Scientist: The target is a RidA family protein from Streptomyces, and the sequence shown may be only one domain of it. The binder is a nanobody. The surface it covers is largely nonpolar: the end of a helix rich in large side chains, bordered by loops, with a few charged residues at the edge. Here are the two starting sequences, each numbered straight along the chain.
Target: MSAVRRVSTGAPWEELFGYSRAVELPGGLVLVSGCTSVIDGEIADGTPYEQAVNSFNVAIAALKELGLDASHVVRTRMYLTHARDVDEVGRAHKELFDEVRPVASMIIVSGFVDPRLVVEVEVEAHRGDSV
Starting nanobody: QVQLQESGGGLVQAGGSLRLSCAASGRILDDMLLGWFRQAPGTEREFVAAIRLSSGSTYYADSVKGRFTISIDKAKNTVYLQMNSLKPEDTAVYYCAAIIVLFGAEDIYYWGQGTQVTVSS

Modelled complex:
């Protein structure tokens, strides 16, 4: 009888294509869909650093709807279109997660749906009890 | 970067028909949906119908299935909404949209300026 909690953006596409912004599983694991530097339906096409910050902030906002925050993040994945952007994206990651130290991957991909996007991120979090 | 121009709105009696048009120009990508949303006063903008440019696949809100048909003329980059069996509750401003769906990320929207449809009883 365990309930899966879901975060929805309210977009019609979630129903039409069968997906969620985030899900929390019994046991407290939370998965967040890939996030990019899109704010209020528009691309914020700043530097790779700025896009990484924006993208992680979208993912963290989804965690906050479940009562979690960046301190609960246990895994990050960073998808970049250009290897030259690794250090800028790494700097954003350190600034956001240096206290938490999630396991992390950085992967170079051939591109995203819009070429102005140069970073996409995924996060996994765990509710966990405090000690 | 995407320009959308609606036309074809107007006043129609309940049970009647209208056809809306939306001409798209600019950077039109094959993976976009083109479609229609509507907004009545005091309500949220709601999805009506969309068509995938690459495949021609169509999608409809439950409230309009069987009454509205979306289609595209790819040569003109123009999307049409044929609205039949209109009801007073279909009264709204109808907005054309181009949408990039990102599957969990924030979707990207480009909006037209809207065309009024009024269905009198």
């Amino acid at each position: 009888m365990s309930a899966v909690r879901r975060v929805s953006t309210g977009a019609p596409w979630e129903e039409l294509f069968g997906y969620s912004r985030a899900v929390e599983l019994p046991g407290g694991l939370v998965l967040v869909s890939g996030c990019t530097s899109v704010i209020d339906g528009e691309i914020a096409d700043g530097t790779p650093y700025e896009q990484a910050v924006n993208s992680f902030n979208v993912a963290i906002a989804a965690l906050k709807e479940l009562g979690l925050d960046a301190s609960h993040v246990v895994r990050t994945r960073m998808y970049l279109t250009h290897a030259r952007d690794v250090d800028e994206v790494g700097r954003a990651h350190k600034e956001l997660f240096d206290e938490v130290r999630p396991v992390a991957s950085m992967i170079i991909v051939s591109g995203f749906v819009d070429p102005r996007l140069v970073v996409e991120v995924e996060v996994e979090a765990h509710r966990g009890d405090s000690v | 970067q995407v320009q959308l121009q609606e036309s074809g709105g107007g006043l129609v009696q309940a049970g009647g028909s209208l056809r809306l048009s939306c001409a798209a120009s600019g950077r039109i990508l094959d993976d976009m949906l083109l479609g229609w949303f509507r907004q009545a006063p005091g309500t949220e903008r709601e999805f009506v119908a969309a068509i995938r440019l690459s495949s021609g696949s169509t999608y409809y809100a439950d409230s309009v299935k069987g009454r509205f048909t979306i289609s595209i003329d790819k040569a003109k980059n123009t999307v049409y909404l044929q609205m039949n069996s209109l009801k007073p509750e279909d009264t709204a401003v109808y907005y054309c949209a181009a949408i990039i769906v990102l599957f969990g990320a924030e979707d990207i929207y480009y909006w037209g300026q809207g065309t009024q449809v009024t269905v009198s009883s």
What holds this complex together before anything changes?

Colleague: Mostly CDR3, the longest of the binder's three variable loops. Its Ile99, Val101 and Asp107 sit against the target's Trp13, and Val101 also reaches Phe17. Phe103 touches Phe17 and Tyr19, Ile100 and Leu102 meet Val113, and Ile108 lies between Val38 and Ile43. Tyr109 hydrogen-bonds to Trp13. Outside CDR3, the binder's Leu33, Phe37, Phe47 and Tyr59 cover the same target helix. All of this is computed, structures and binding effects alike; the effects are plausible, but nobody has measured them.

Scientist: Start with aspartate 107 to methionine, in CDR3. In the model, does it tighten or loosen the complex?

Colleague: It loosens the complex, by prediction, so the starting design stays the incumbent. Asp107 rests against the target's Trp13. The mutant has no reliable modelled pose, so its new contacts can't be read. One inference is that a longer, uncharged side chain doesn't suit this spot.

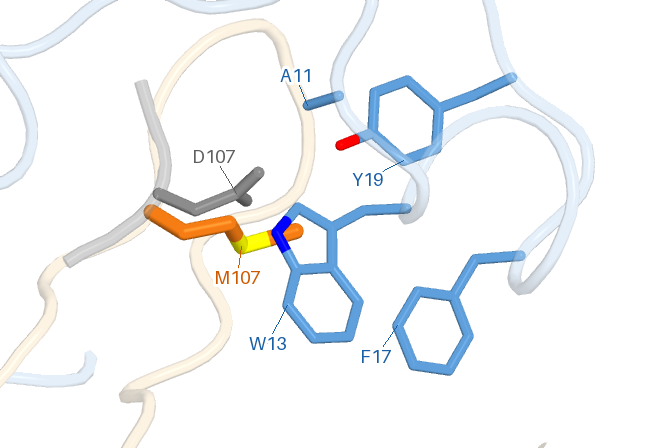
Aspartate 107 to methionine, with the old side chain in gray, the new one in orange and the target's Ala11, Trp13, Phe17 and Tyr19 in blue. Dashes in these pictures mark polar contacts in a single prediction; a bond that most other predictions lack is treated as absent in the text.

Scientist: Next, aspartate 31 to asparagine, in CDR1. Does that impair binding?

Colleague: No; predicted binding is left about as it was, and the incumbent stays. Asp31 only grazes the target's Val113, and Asn31 does the same. The mutation removes a negative charge at almost constant size, so that charge probably matters little here.

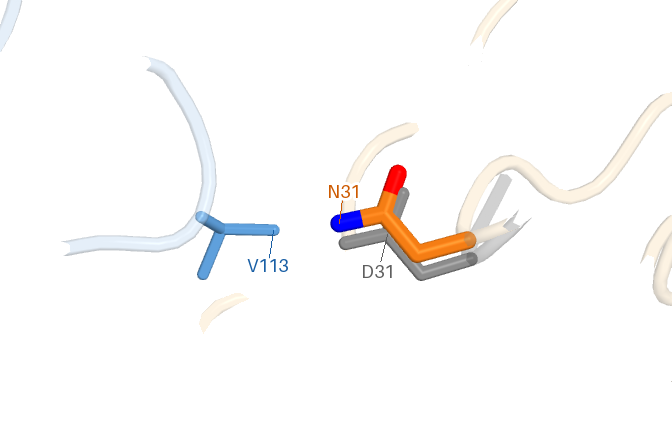
Aspartate 31 to asparagine, beside the target's Val113.

Scientist: Glycine 104 to tyrosine, in the middle of CDR3: favourable or unfavourable?

Colleague: Strongly unfavourable, according to the prediction, and it isn't carried forward. Gly104 has no side chain, and its backbone hydrogen-bonds to the target's Arg21. The mutant's pose is too uncertain to show what replaces that bond. The likely problem is size: a large ring has to go where there was none.

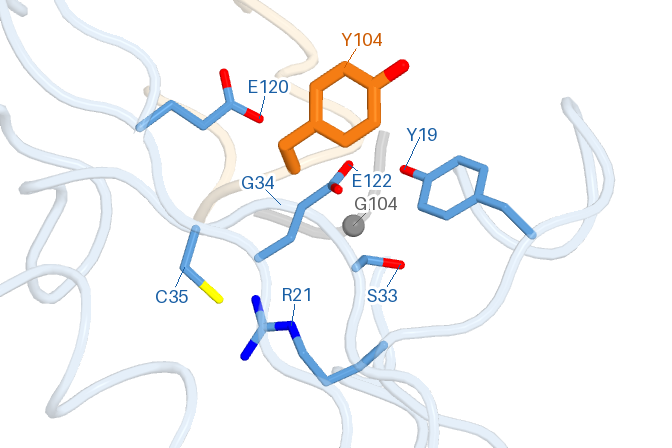
Glycine 104 to tyrosine, laid onto the earlier design's pose, near the target's Tyr19, Arg21, Ser33, Gly34, Cys35, Glu120 and Glu122.

Scientist: And glycine 104 to phenylalanine, which has the ring without the hydroxyl? How well does that mutant bind?

Colleague: Probably much less well than the incumbent, which again stays. The pose is unreliable here too, so the fate of the backbone bond to the target's Arg21 is unknown. Since the ring does badly with or without its hydroxyl, bulk looks like the likelier culprit.

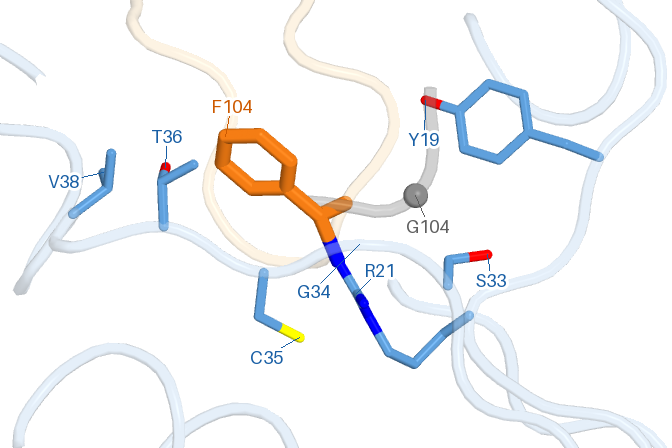
Glycine 104 to phenylalanine, near the target's Tyr19, Arg21, Ser33, Gly34, Cys35, Thr36 and Val38.

Scientist: Back to 107. With aspartate 107 to leucine, would the binder hold the target more firmly?

Colleague: No, less firmly, in the prediction, and the mutation is dropped. Asp107's contact with the target's Trp13 is the one at stake, but this mutant also lacks a trustworthy pose. As with methionine, a nonpolar side chain replaces a charged one, which may be what the site disfavors.

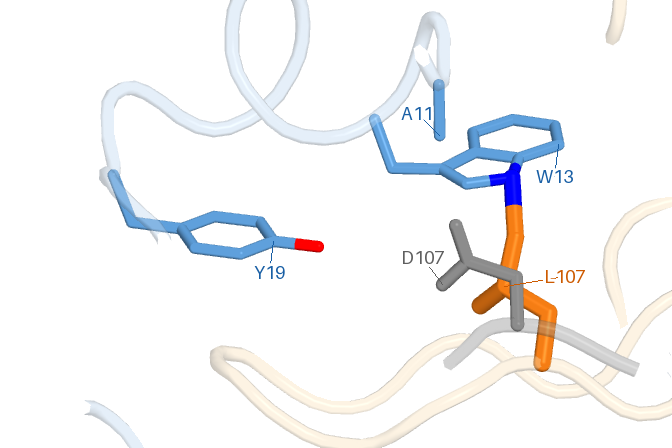
Aspartate 107 to leucine, near the target's Ala11, Trp13 and Tyr19.

Scientist: Aspartate 31 to histidine, then. Tighter or looser?

Colleague: Neither; the predicted binding is about the same, and the incumbent stays. Yet the contacts do change. Where Asp31 only grazed the target's Val113, the His31 side chain hydrogen-bonds to that residue's backbone and rests against it. Perhaps a contact at the rim adds little by itself.

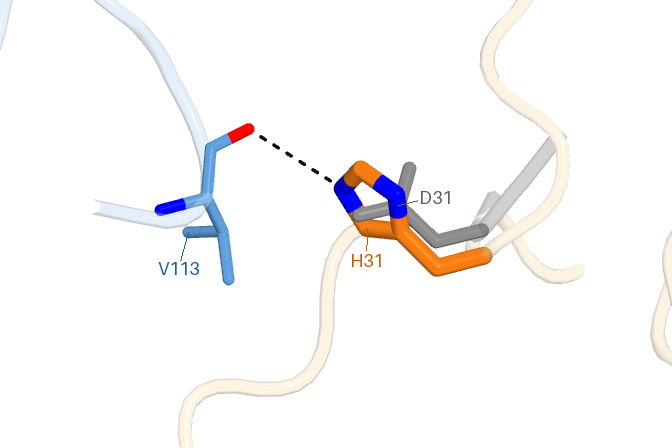
Aspartate 31 to histidine, beside the target's Val113.

Scientist: Glutamate 106 to glycine, in CDR3. Does losing that side chain impair binding?

Colleague: No, it improves binding, by prediction, and this mutant becomes the incumbent. Glu106 lay against the target's Val38, and Gly106 scarcely reaches it. Next door, the binder's Ala105 gains backbone hydrogen bonds with the target's Thr36. A plausible reason is that a charged side chain was a poor partner for nonpolar valine.

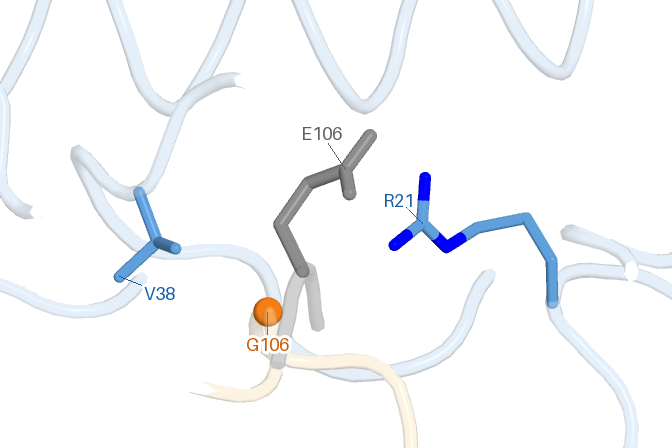
Glutamate 106 to glycine, near the target's Arg21 and Val38.

Scientist: On that new incumbent, leucine 102 to aspartate, also in CDR3. Favourable or unfavourable?

Colleague: Favourable, in the prediction, and it is carried forward. The contacts don't explain why. Leu102 touches the target's Val113, and so does Asp102, which also brings its negative charge close to the target's Glu120. Like charges repel, so that feature should count against the mutant, not for it.

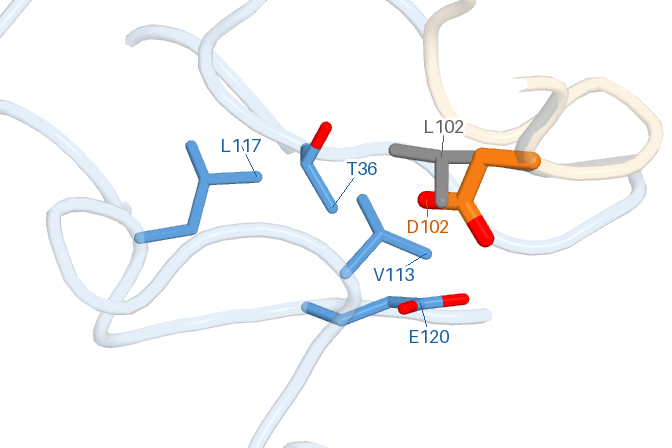
Leucine 102 to aspartate, near the target's Thr36, Val113, Leu117 and Glu120.

Scientist: Now two mutations together: aspartate 31 to histidine, in CDR1, and phenylalanine 103 to tyrosine, in CDR3. How well does the double mutant bind?

Colleague: Probably better than before, and it becomes the incumbent. His31 again hydrogen-bonds to the backbone of the target's Val113 and rests on it, where Asp31 had no steady contact. Tyr103 keeps Phe103's contacts with the target's Phe17 and Tyr19, retaining the ring and adding a hydroxyl. Elsewhere, the binder's Ala105 touches Gly34 and its Tyr110 hydrogen-bonds to Arg116. Histidine 31 alone looked neutral in the starting design, but tyrosine 103 hasn't been tried alone, so the gain belongs to the pair.

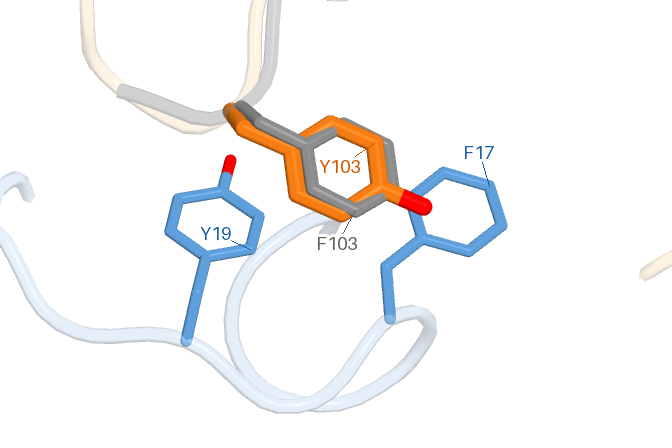
The phenylalanine 103 to tyrosine part of the double mutant, near the target's Phe17 and Tyr19.

Scientist: Glycine 104 once more, this time to serine. Would the binder hold on more firmly?

Colleague: No, about as firmly as before, by prediction, so the incumbent stays. Gly104's backbone bond to the target's Arg21 gives way to one from the Ser104 side chain to the backbone of Gly34. The binder's Ala105 loses its backbone bonds with Thr36 and its contact with Gly34, but touches Arg21. Serine is small, which may be why it is tolerated where the large rings aren't.

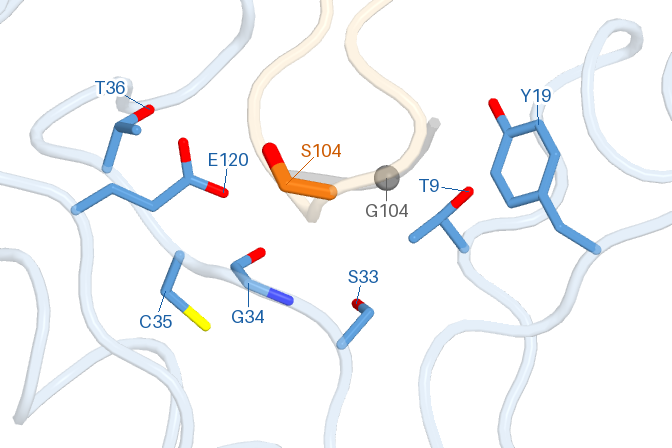
Glycine 104 to serine, near the target's Thr9, Tyr19, Ser33, Gly34, Cys35, Thr36 and Glu120.

Scientist: Tyrosine 103 to histidine: does that tighten or loosen the modelled complex?

Colleague: It loosens it, and tyrosine stays in the incumbent. The contacts listed are the same before and after, with the target's Phe17 and Tyr19, so they don't explain the loss. One possibility is that histidine's smaller, more polar ring is a weaker partner for those two aromatic residues.

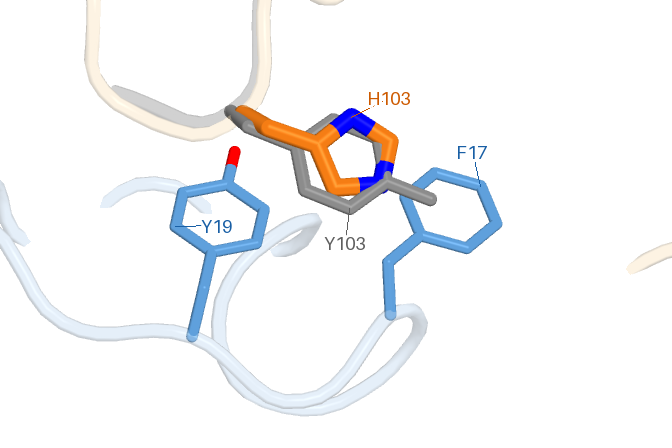
Tyrosine 103 to histidine, near the target's Phe17 and Tyr19.

Scientist: Aspartate 107 to tryptophan offers much more surface. Does it impair binding?

Colleague: Yes, binding is predicted to be badly impaired, and the incumbent stays. This pose can be read: Trp107 touches the target's Thr9 and Ala11 as well as Trp13, and the backbone of the binder's Tyr103 bonds to Tyr19. In exchange, the binder's Phe37 loses Pro12 and its Ala105 loses Gly34. So extra contact doesn't rescue the mutant. Like methionine and leucine, tryptophan is larger than aspartate and uncharged, so either difference could be to blame.

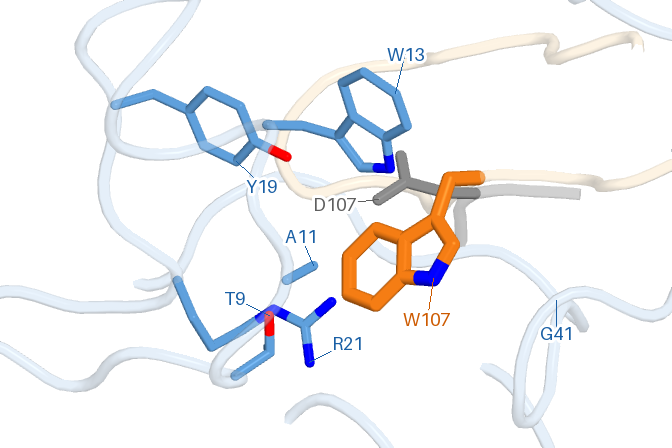
Aspartate 107 to tryptophan, near the target's Thr9, Ala11, Trp13, Tyr19, Arg21 and Gly41.

Scientist: Isoleucine 108 to phenylalanine, towards the end of CDR3. Favourable or unfavourable?

Colleague: Unfavourable, in the prediction, and not carried forward. Ile108 touches the target's Val38 and Ile43. Phe108 keeps both and adds Gly41, Glu42, Val113 and Asp114, while the binder's Arg27 touches Pro115. The contacts alone would suggest a gain. Perhaps the larger ring fits less comfortably than compact isoleucine.

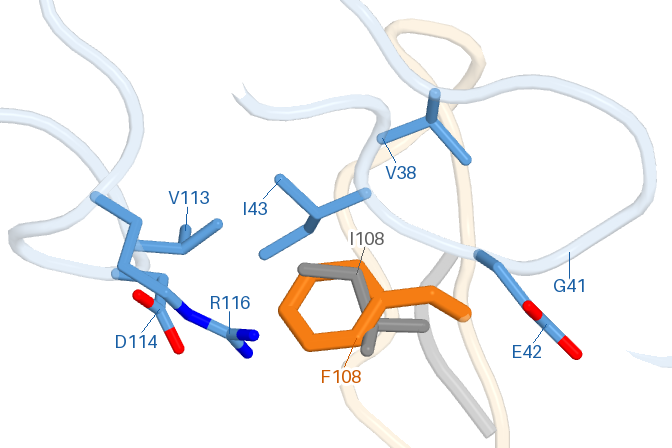
Isoleucine 108 to phenylalanine, near the target's Val38, Gly41, Glu42, Ile43, Val113, Asp114 and Arg116.

Scientist: Glycine 104 to leucine, which is bulky but not aromatic. How well does it bind?

Colleague: Probably far less well than the incumbent, which stays. The backbone bond to the target's Arg21 goes, and Leu104 touches Gly34 and Glu120. The binder's Ala105 loses Gly34 and its backbone bonds with Thr36, while its Ala50 gains Trp13. Serine also cost the Arg21 and Thr36 bonds and came out even, so losing them can't be the whole story. Side-chain size still fits all four mutants at 104.

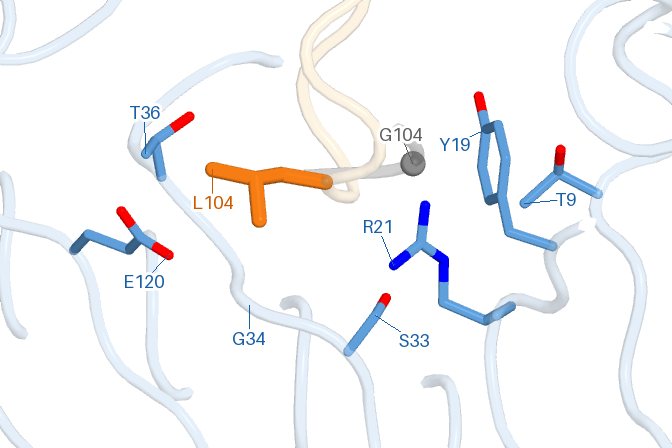
Glycine 104 to leucine, near the target's Thr9, Tyr19, Arg21, Ser33, Gly34, Thr36 and Glu120.

Scientist: With isoleucine 100 to phenylalanine, would the grip be firmer?

Colleague: No, less firm, by prediction, and isoleucine stays. Ile100 touches the target's Val113; Phe100 touches Val113 and Asp114. The binder also gains Ala50 against Trp13, a Gly104 backbone bond to Ser33 and a Tyr110 bond to Asp114, losing only Ala105's touch on Gly34. The contacts don't account for the result, though a bulkier ring may simply fit worse.

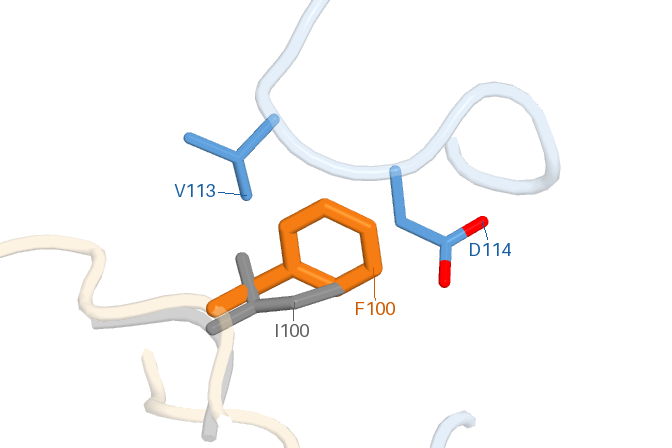
Isoleucine 100 to phenylalanine, near the target's Val113 and Asp114.

Scientist: Alanine 105 to arginine puts a positive charge near the target's Glu120. Tighter or looser?

Colleague: Looser, in the prediction, so alanine stays. Arg105 does form a salt bridge with Glu120, and it keeps Ala105's contact with Gly34 and the backbone bonds with Thr36. On paper that is a gain, so the contacts don't explain the loss. The cost of fitting a long, charged side chain in place of a small one might outweigh the bridge.

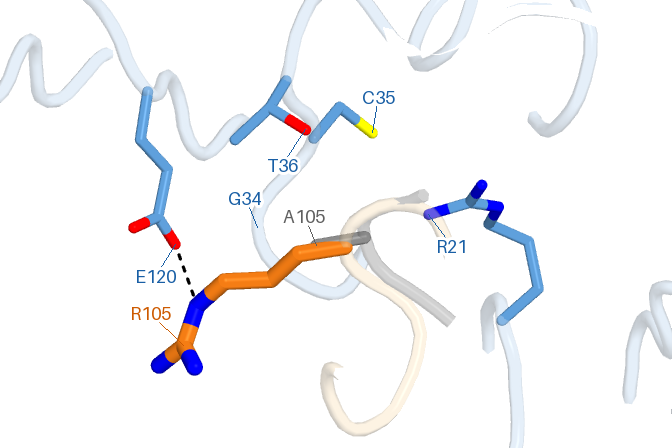
Alanine 105 to arginine, near the target's Arg21, Gly34, Cys35, Thr36 and Glu120.

Scientist: And tyrosine 109 to asparagine, also in CDR3: does it impair binding?

Colleague: Yes, predicted binding is impaired, and tyrosine stays. Tyr109 both hydrogen-bonds to the target's Trp13 and lies against it. Asn109 does neither, keeping only the backbone bonding with Gly41. The binder's Asp107 now hydrogen-bonds to Trp13 and its Ala50 touches it, but that doesn't make up the difference. Losing the aromatic ring beside a tryptophan is a likely reason.

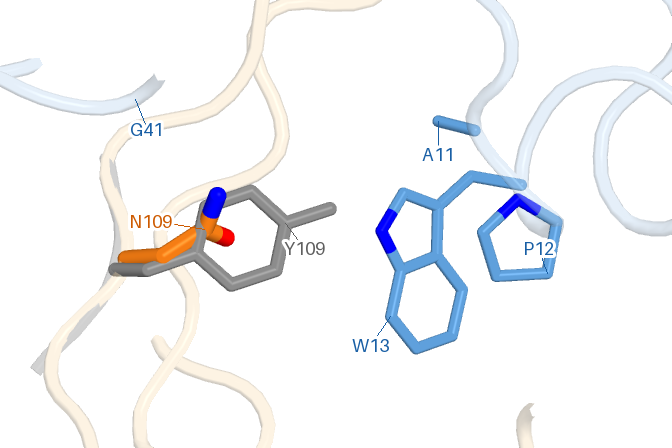
Tyrosine 109 to asparagine, near the target's Ala11, Pro12, Trp13 and Gly41.

Scientist: So which design stands at the end, and what has changed?

Colleague: The double mutant, which carries four changes from the start: histidine 31, aspartate 102, tyrosine 103 and glycine 106. It is predicted to bind far better than the starting design.
Final nanobody: QVQLQESGGGLVQAGGSLRLSCAASGRILDHMLLGWFRQAPGTEREFVAAIRLSSGSTYYADSVKGRFTISIDKAKNTVYLQMNSLKPEDTAVYYCAAIIVDYGAGDIYYWGQGTQVTVSS

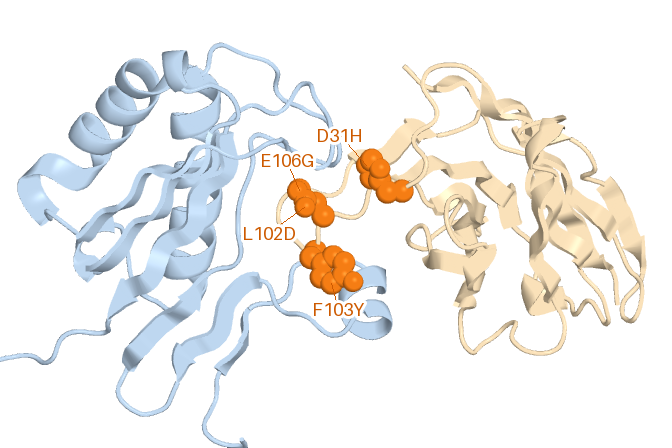
The whole final complex, with the target in pale blue, the binder in pale orange and the side chains that differ from the start as orange spheres.

Scientist: What does this target want from a binder, then?

Colleague: The predictions favor a nonpolar and aromatic core over the helix, around the target's Trp13 and Phe17. The binder's Leu33, Phe37, Phe47, Tyr59, Ile99 and Val101 supply much of it, though none of them was varied, so their importance is read from contacts alone. At 109, tyrosine is favored over asparagine. At 103 an aromatic residue suits the target's Phe17 and Tyr19, with tyrosine favored over histidine; its edge over phenylalanine is unproven, because that change came paired with histidine 31.

Scientist: And around that core?

Colleague: Keep 104 very small: glycine or serine, not leucine, phenylalanine or tyrosine. Keep aspartate at 107, where three larger nonpolar residues all did worse. Isoleucine is favored over phenylalanine at 100 and 108, and alanine over arginine at 105. Near the target's Val38, glycine at 106 is favored over glutamate. Aspartate at 102 is favored over leucine, for reasons the contacts don't reveal. Position 31 is forgiving: aspartate, asparagine and histidine came out about even in the starting design.

Scientist: What is the main thing to avoid?

Colleague: Adding bulk to CDR3 just to collect contacts. Tryptophan 107, phenylalanine 100 and 108, and arginine 105 all gained contacts with the target, yet all are predicted to bind less well.